A tryptophan on a short helix is the most distinctive residue of this site, lying next to a beta strand whose backbone is available for pairing. The target is a transporter, or possibly one domain of it, and the binder is an 80-residue minibinder. Every structure here comes from a model, and each effect on binding is computed from those structures rather than measured.

Target sequence: MTIVKILELVGSSDNSWDDAVKNALADASKTVKHIVGIDVLGFKAEVADNKIANYKAHVKVAFSVER

Starting binder: SSIEDILRQVVRNFMKSFGLTKAERVAAEYDDDDDDDDGADRTARFLFFLFDPASGRSIPLFIEVQRIAPNRARVDVEIL

Backbone model:
Amino acid sequence: MTIVKILELVGSSDNSWDDAVKNALADASKTVKHIVGIDVLGFKAEVADNKIANYKAHVKVAFSVER
Amino acid sequence: SSIEDILRQVVRNFMKSFGLTKAERVAAEYDDDDDDDDGADRTARFLFFLFDPASGRSIPLFIEVQRIAPNRARVDVEIL
């Protein structure tokens, strides 16, 4: 029997939103195995001195567990 | 304005991250802030349609830019 669990994370990057998502996935991979999907809920940015300084991605990572 | 400059950067960076090549502003709504120069609470909201004719991909975006200090802002982006 397979159960899917959800890990909710905010990924961060100084470079881009796609990198922020990738970083969230990388961090989730250190915590759980058998990731089966990712749902991106939203994106944020912090702006300083009229420049984007940081990108954030809010995600839910789905992973399977046996039994 | 600084909100417009921030908006341009947001749209450009989102397009680069997700492979979109054209952008259309569908709607814009600026909150009417006081005429004080502190600008701390000025907020604007935008509806964009981003698309790439070559791939046929398209994304409707809601973007909110909130100035929180003279040199700082927050941006929220939602795919609709």

The binder's first helix lies against the target's Trp17, Asp18, Phe43, Ile52 and Tyr55. Its fourth strand runs antiparallel to the target strand, making backbone hydrogen bonds with Phe43, Ala45 and Val47. Each candidate applies a few swaps to the parent sequence, the best design so far. Swaps are always in the binder, and the residues they touch belong to the target.

## Candidate 1: positions 9 and 14

The first swaps are glutamine 9 to threonine and phenylalanine 14 to valine, both in the helix. Gln9 packs against target Ile52 and hydrogen-bonds to the backbone of Asn50 and Ile52, while Phe14 contacts Trp17 and Phe43.

Predicted affinity falls, and the parent stays. Thr9 still touches Ile52 without the hydrogen bonds, and Val14 reaches Trp17 but not Phe43. Both side chains are probably too short to do their predecessors' jobs.

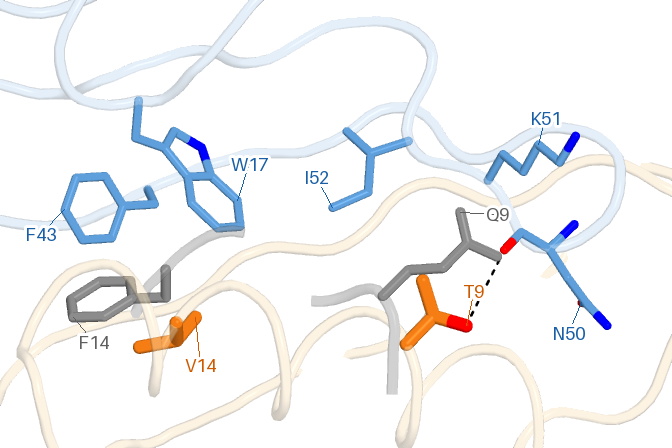
Glutamine 9 to threonine and phenylalanine 14 to valine near target Trp17, Phe43, Asn50 and Ile52, with old side chains gray, new ones orange and target residues blue. These views use one predicted model apiece and draw its polar contacts as dashes; a bond that most other predictions lack is treated as absent in the text.

## Candidate 2: positions 6, 9 and 72

Next come isoleucine 6 to asparagine, glutamine 9 to glutamate and arginine 72 to tryptophan. Ile6 rests on target Val47, Gln9 bonds to the backbone at Asn50 and Ile52, and Arg72 only grazes Val47 and Ala48.

This is expected to be a much weaker binder and is dropped. The model cannot place it confidently. Possible causes are a polar group against Val47, or glutamate's inability to donate hydrogen bonds as glutamine does.

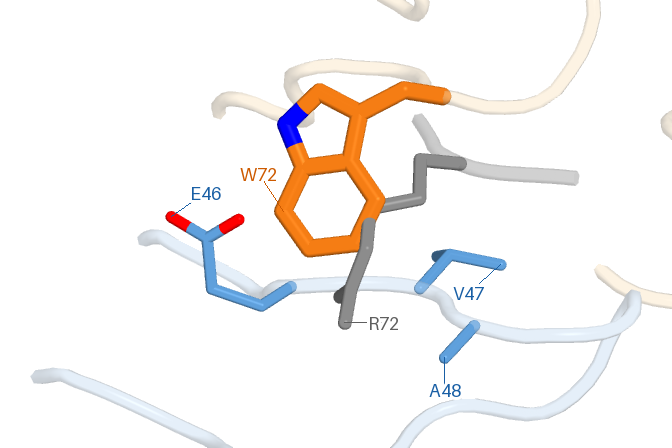
Arginine 72 to tryptophan near target Glu46, Val47 and Ala48, overlaid on the parent's pose.

## Candidate 3: positions 10 and 17

In the helix, valine 10 goes to glutamate and serine 17 to leucine. Val10 sits against target Trp17, and Ser17 hydrogen-bonds to Asp18.

The pair brings a large predicted loss and is discarded, with no reliable pose to inspect. Each swap plausibly mismatches its partner, placing a charge against an aromatic ring or a hydrocarbon beside a carboxylate.

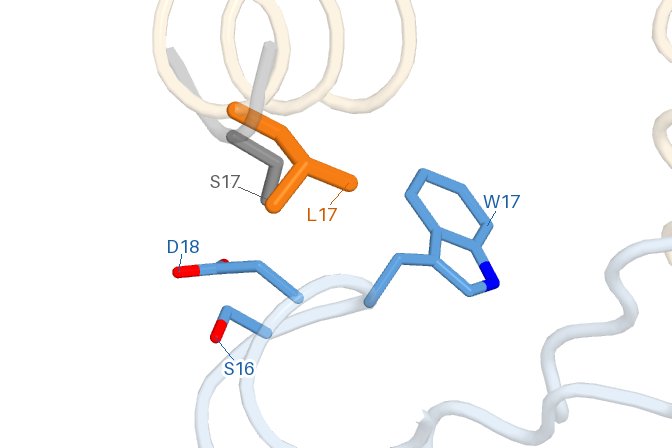
Serine 17 to leucine near target Ser16, Trp17 and Asp18, overlaid on the parent's pose.

## Candidate 4: positions 2 and 79

This candidate changes serine 2 to alanine and isoleucine 79 to tyrosine. Ser2 brushes target Asn50, and Ile79, at the strand's end, contacts Phe43.

It scores far below the parent, which is retained. Tyr79 keeps Phe43 and adds packing and a hydrogen bond to target Val40, but the binder's Phe18 leaves Trp17 and its Asn13 stops packing against Tyr55. The larger ring may gain its contacts at the helix's expense.

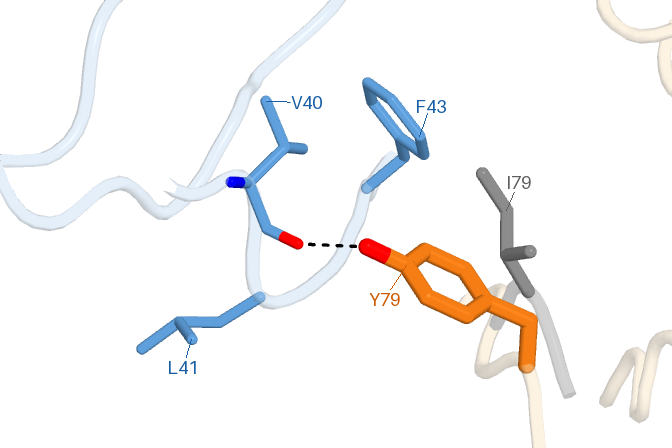
Isoleucine 79 to tyrosine near target Val40, Leu41 and Phe43.

## Candidate 5: positions 13, 75 and 76

The swaps are asparagine 13 to methionine, valine 75 to tryptophan and aspartate 76 to glutamate. Asn13 hydrogen-bonds to target Tyr55, Val75 pairs with and packs against Ala45, and Asp76 forms a salt bridge with Lys44.

Together they are expected to hurt and are not kept. Met13 touches Trp17 and Tyr55, and Trp75 extends to Val47. However, the Tyr55 hydrogen bond, the salt bridge and the hydrogen bonds of binder Gln9 disappear. The extra packing apparently does not repay these polar losses.

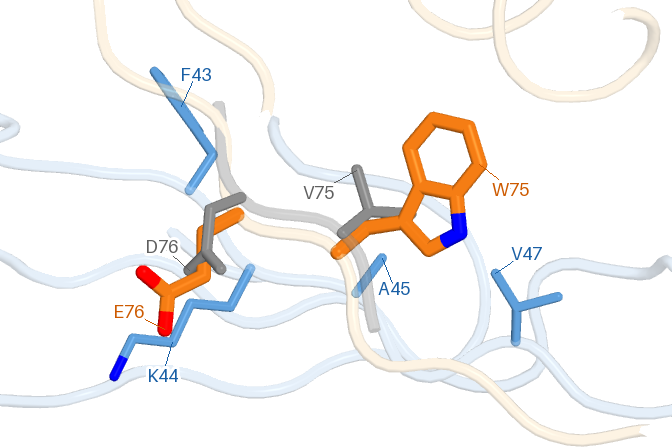
Valine 75 to tryptophan and aspartate 76 to glutamate near target Phe43, Lys44, Ala45 and Val47.

## Candidate 6: positions 6, 17 and 71

Here isoleucine 6 becomes serine, serine 17 becomes arginine and asparagine 71 becomes lysine. Ile6 contacts target Val47, Ser17 bonds to Asp18, and Asn71 bonds to Asp49 through both backbone and side chain.

The candidate scores below the parent and is set aside. Arg17 forms a salt bridge with Asp18, but Lys71 loses the side-chain bond to Asp49, and binder Gln9 loses its hydrogen bonds. Ser6 still touches Val47, though it presumably buries less nonpolar surface.

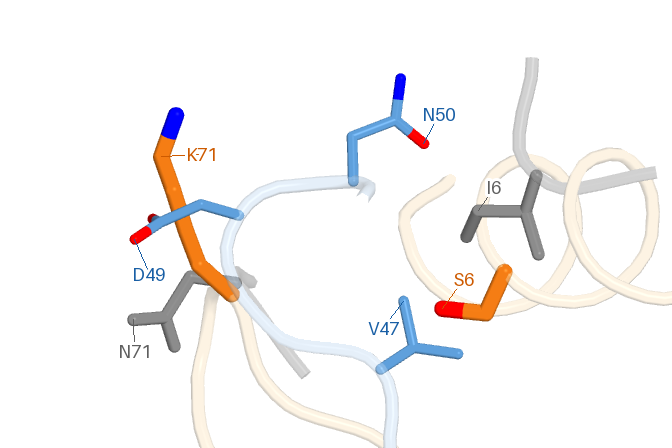
Asparagine 71 to lysine and isoleucine 6 to serine near target Val47, Asp49 and Asn50.

## Candidate 7: positions 10, 13 and 73

Valine 10 changes to glutamine, asparagine 13 to arginine and alanine 73 to lysine. The original residues contact target Trp17, Tyr55 and Val47, respectively.

Predicted affinity falls sharply, so the parent stands. No dependable binding arrangement emerges. As in candidate 3, a polar residue replaces Val10, which suggests that Trp17 needs a nonpolar neighbor, although the accompanying charges could also be responsible.

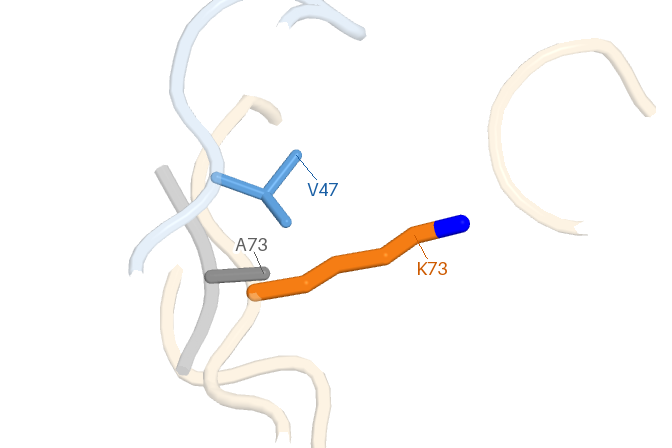
Alanine 73 to lysine near target Val47.

## Candidate 8: positions 5, 6 and 71

This set is aspartate 5 to glutamate, isoleucine 6 to arginine and asparagine 71 to valine. Asp5 barely reaches target Asn50, Ile6 lies on Val47, and Asn71 bonds to Asp49.

These swaps are expected to hurt badly and are abandoned. The pose is uncertain, but arginine seems a poor match for Val47, and valine has no side-chain donor for Asp49.

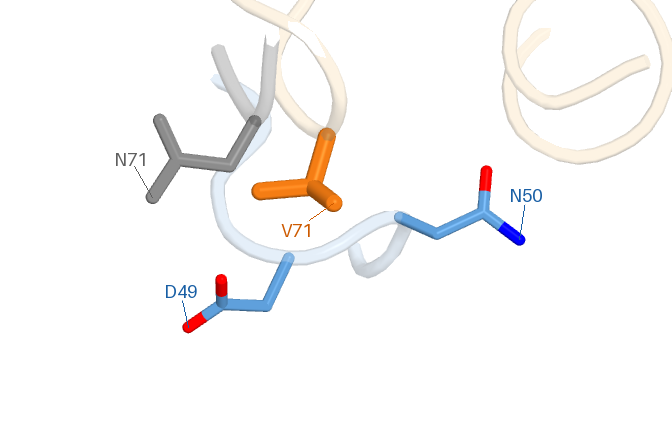
Asparagine 71 to valine near target Asp49 and Asn50, overlaid on the parent's pose.

## Candidate 9: positions 1 and 73

The swaps are serine 1 to aspartate and alanine 73 to phenylalanine. Ser1 has no lasting target contact, while Ala73 pairs with the backbone of Val47 and touches its side chain.

The result is a predicted loss, leaving the parent in place. Phe73 keeps both interactions and Asp1 makes none. Binder Asn13 gains Trp17 while Gln9 loses its bond to Ile52, but these small shifts do not clearly explain the outcome.

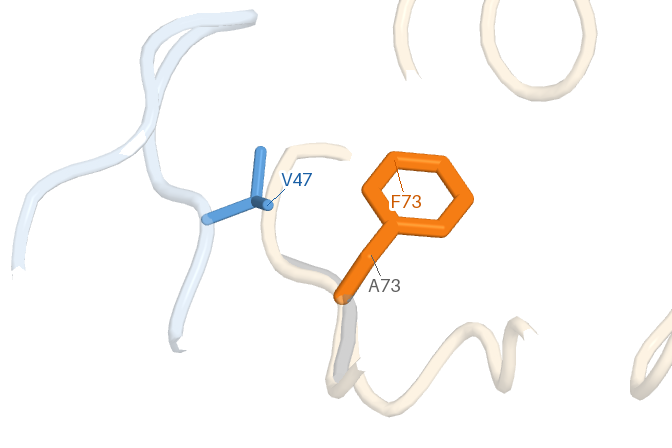
Alanine 73 to phenylalanine near target Val47.

## Candidate 10: positions 73 and 77

On the strand, alanine 73 goes to tyrosine and valine 77 to isoleucine. Ala73 contacts target Val47, while Val77 packs against Trp17 and pairs with the backbone of Phe43.

Predicted affinity rises, and this becomes the parent sequence. Tyr73 keeps the Val47 contacts, and Ile77 now packs against Phe43 as well as Trp17. Binder Arg74 gains a salt bridge with Glu46, and Asn13 reaches Trp17, though Gln9 lets go of Ile52. Isoleucine's extra carbon may fill space beside the two aromatic rings, but neither swap is tested alone.

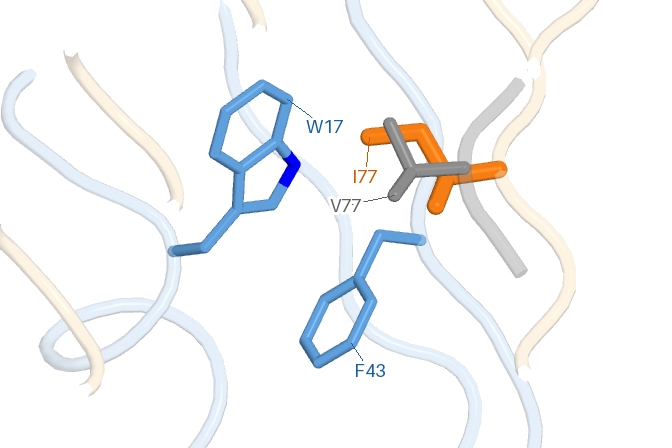
Valine 77 to isoleucine near target Trp17 and Phe43.

## Candidate 11: positions 5, 76 and 77

Now aspartate 5 becomes asparagine, aspartate 76 becomes leucine and isoleucine 77 becomes asparagine. In this parent, Asp5 hydrogen-bonds to target Asn50, Asp76 bridges to Lys44, and Ile77 contacts Trp17 and Phe43.

The candidate scores far below the parent and is rejected, with no trustworthy pose. Leucine cannot form the salt bridge, and asparagine probably sits poorly against the aromatic pair.

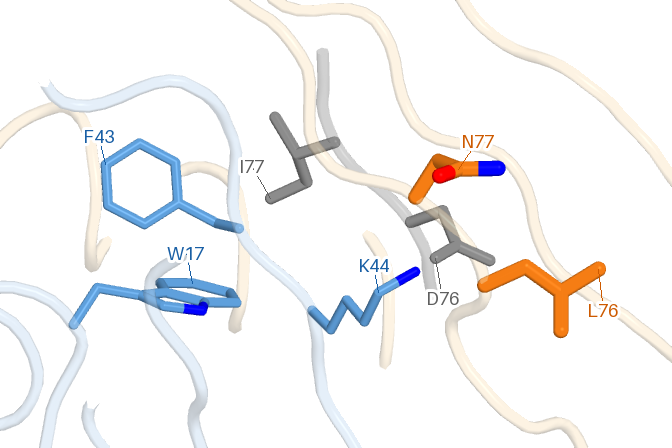
Isoleucine 77 to asparagine and aspartate 76 to leucine near target Trp17, Phe43 and Lys44, overlaid on the parent's pose.

## Candidate 12: positions 2, 5 and 60

The swaps are serine 2 to isoleucine, aspartate 5 to serine and proline 60 to leucine. Ser2 grazes target Asn50, Asp5 bonds to it, and Pro60, in the third strand, makes no steady target contact.

A much weaker binder is expected, so the parent is unchanged. Ser5 loses the hydrogen bond, and Ile2 adds nothing. Farther along the helix, binder Ser17 releases Asp18 and Phe18 leaves Trp17. The helix may have shifted, though the contacts do not show why.

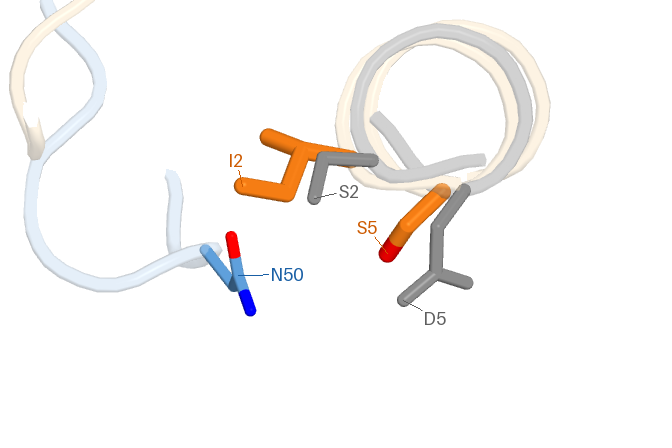
Aspartate 5 to serine and serine 2 to isoleucine near target Asn50.

## Candidate 13: positions 2, 65 and 74

This candidate takes serine 2 to threonine, valine 65 to isoleucine and arginine 74 to valine. Ser2 skims target Asn50, Val65 has no stable target contact, and Arg74 forms the salt bridge with Glu46.

The combination is expected to help and becomes the new parent. Yet the salt bridge is gone, Val74 only brushes Ala45, and the other swaps add no contacts. The interface does not explain the gain. Valine suits beta strands and Ile65 might improve internal packing, so a steadier binder fold is one possibility.

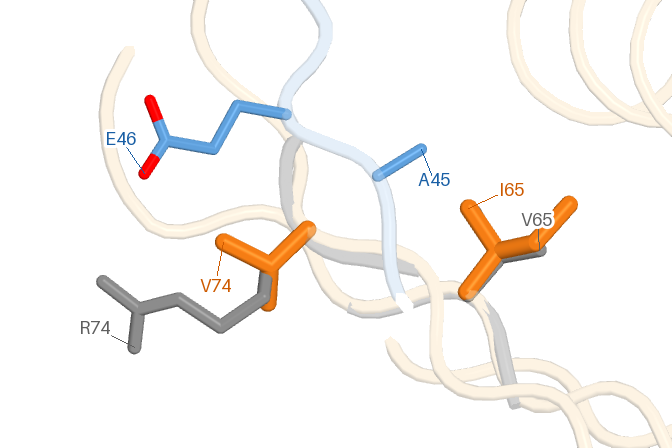
Arginine 74 to valine and valine 65 to isoleucine near target Ala45 and Glu46.

## Candidate 14: positions 6, 14 and 74

Isoleucine 6 changes to serine, phenylalanine 14 to methionine and valine 74 to isoleucine. Ile6 contacts target Val47, Phe14 lies against Trp17 and Phe43, and Val74 just reaches Ala45.

Predicted affinity falls, and the swaps are not carried forward. Each new residue keeps the same partners, but binder Gln9 and Asn13 lose their hydrogen bonds to Asn50 and Tyr55. Small serine and flexible methionine may seat the helix less firmly.

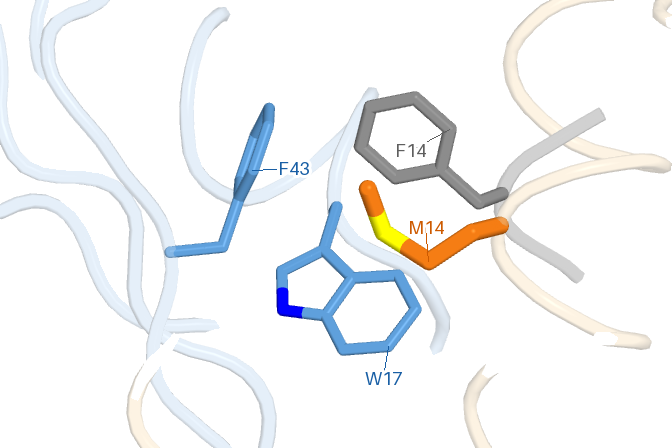
Phenylalanine 14 to methionine near target Trp17 and Phe43.

## Candidate 15: positions 5, 72 and 75

Here the swaps are aspartate 5 to tyrosine, arginine 72 to leucine and valine 75 to tyrosine. Asp5 now only grazes target Asn50, Arg72 rests on Ala48, and Val75 pairs with Ala45.

The predicted loss is large, and the parent remains. The model finds no convincing placement. Tyr75 may crowd the interface, although the bulkier tryptophan was accommodated there in candidate 5, so size alone is an incomplete explanation.

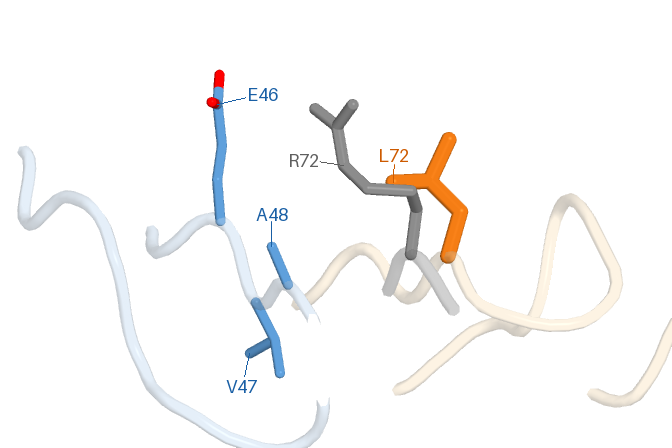
Arginine 72 to leucine near target Glu46, Val47 and Ala48, overlaid on the parent's pose.

## Candidate 16: positions 13, 71 and 77

Asparagine 13 goes to isoleucine, asparagine 71 to phenylalanine and isoleucine 77 to leucine. Asn13 touches target Trp17 and bonds to Tyr55, Asn71 pairs with the Asp49 backbone, and Ile77 contacts Trp17 and Phe43.

This candidate scores far below the parent and is dropped. Phe71 and Leu77 keep their partners, but Ile13 cannot bond to Tyr55. Binder Val10 also leaves Trp17, and Ser17 loses its bonds to the target backbone, suggesting a loosened helix.

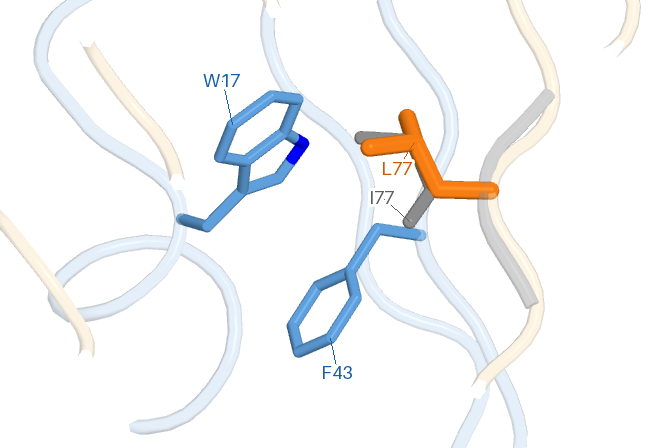
Isoleucine 77 to leucine near target Trp17 and Phe43.

## The resulting design

Candidate 13 is the best overall. It has a confidently modelled interface and is expected to be a much stronger binder than the start. Its changes are Thr2, Ile65, Tyr73, Val74 and Ile77.

Final binder: STIEDILRQVVRNFMKSFGLTKAERVAAEYDDDDDDDDGADRTARFLFFLFDPASGRSIPLFIEIQRIAPNRYVVDIEIL

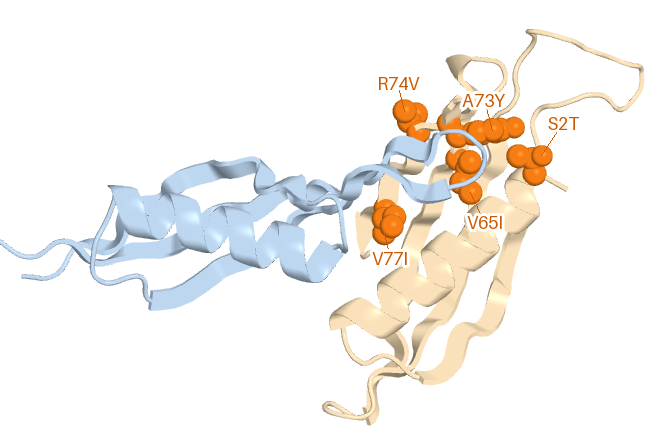
The final complex, with the target pale blue, the binder pale orange and side chains that differ from the start as orange spheres.

## What this target wants

The predictions favor nonpolar cover for target Trp17 and Phe43: phenylalanines at binder positions 14 and 18, valine at 10 and isoleucine at 77. They also favor an unbroken backbone pairing from binder positions 71, 73, 75 and 77, with valine at 75 against Ala45 and isoleucine at 6 against Val47. Tyrosine fits at 73, though its own contribution is unresolved.

Around this center, the favored designs keep specific polar partners: binder Gln9 for the target's Asn50 backbone, Asn13 for Tyr55, Ser17 for Asp18 and Asp76 for Lys44. The salt bridge to Glu46 appears dispensable.

Because swaps always came in groups, the warnings are patterns rather than single-residue verdicts. The predictions disfavor polar or charged residues at binder positions 6, 10 and 77, large aromatics at 75 and 79, and replacing Phe14 or Asn13 with the residues tried here. Above all, they disfavor adding a local contact while the helix loses its hold elsewhere.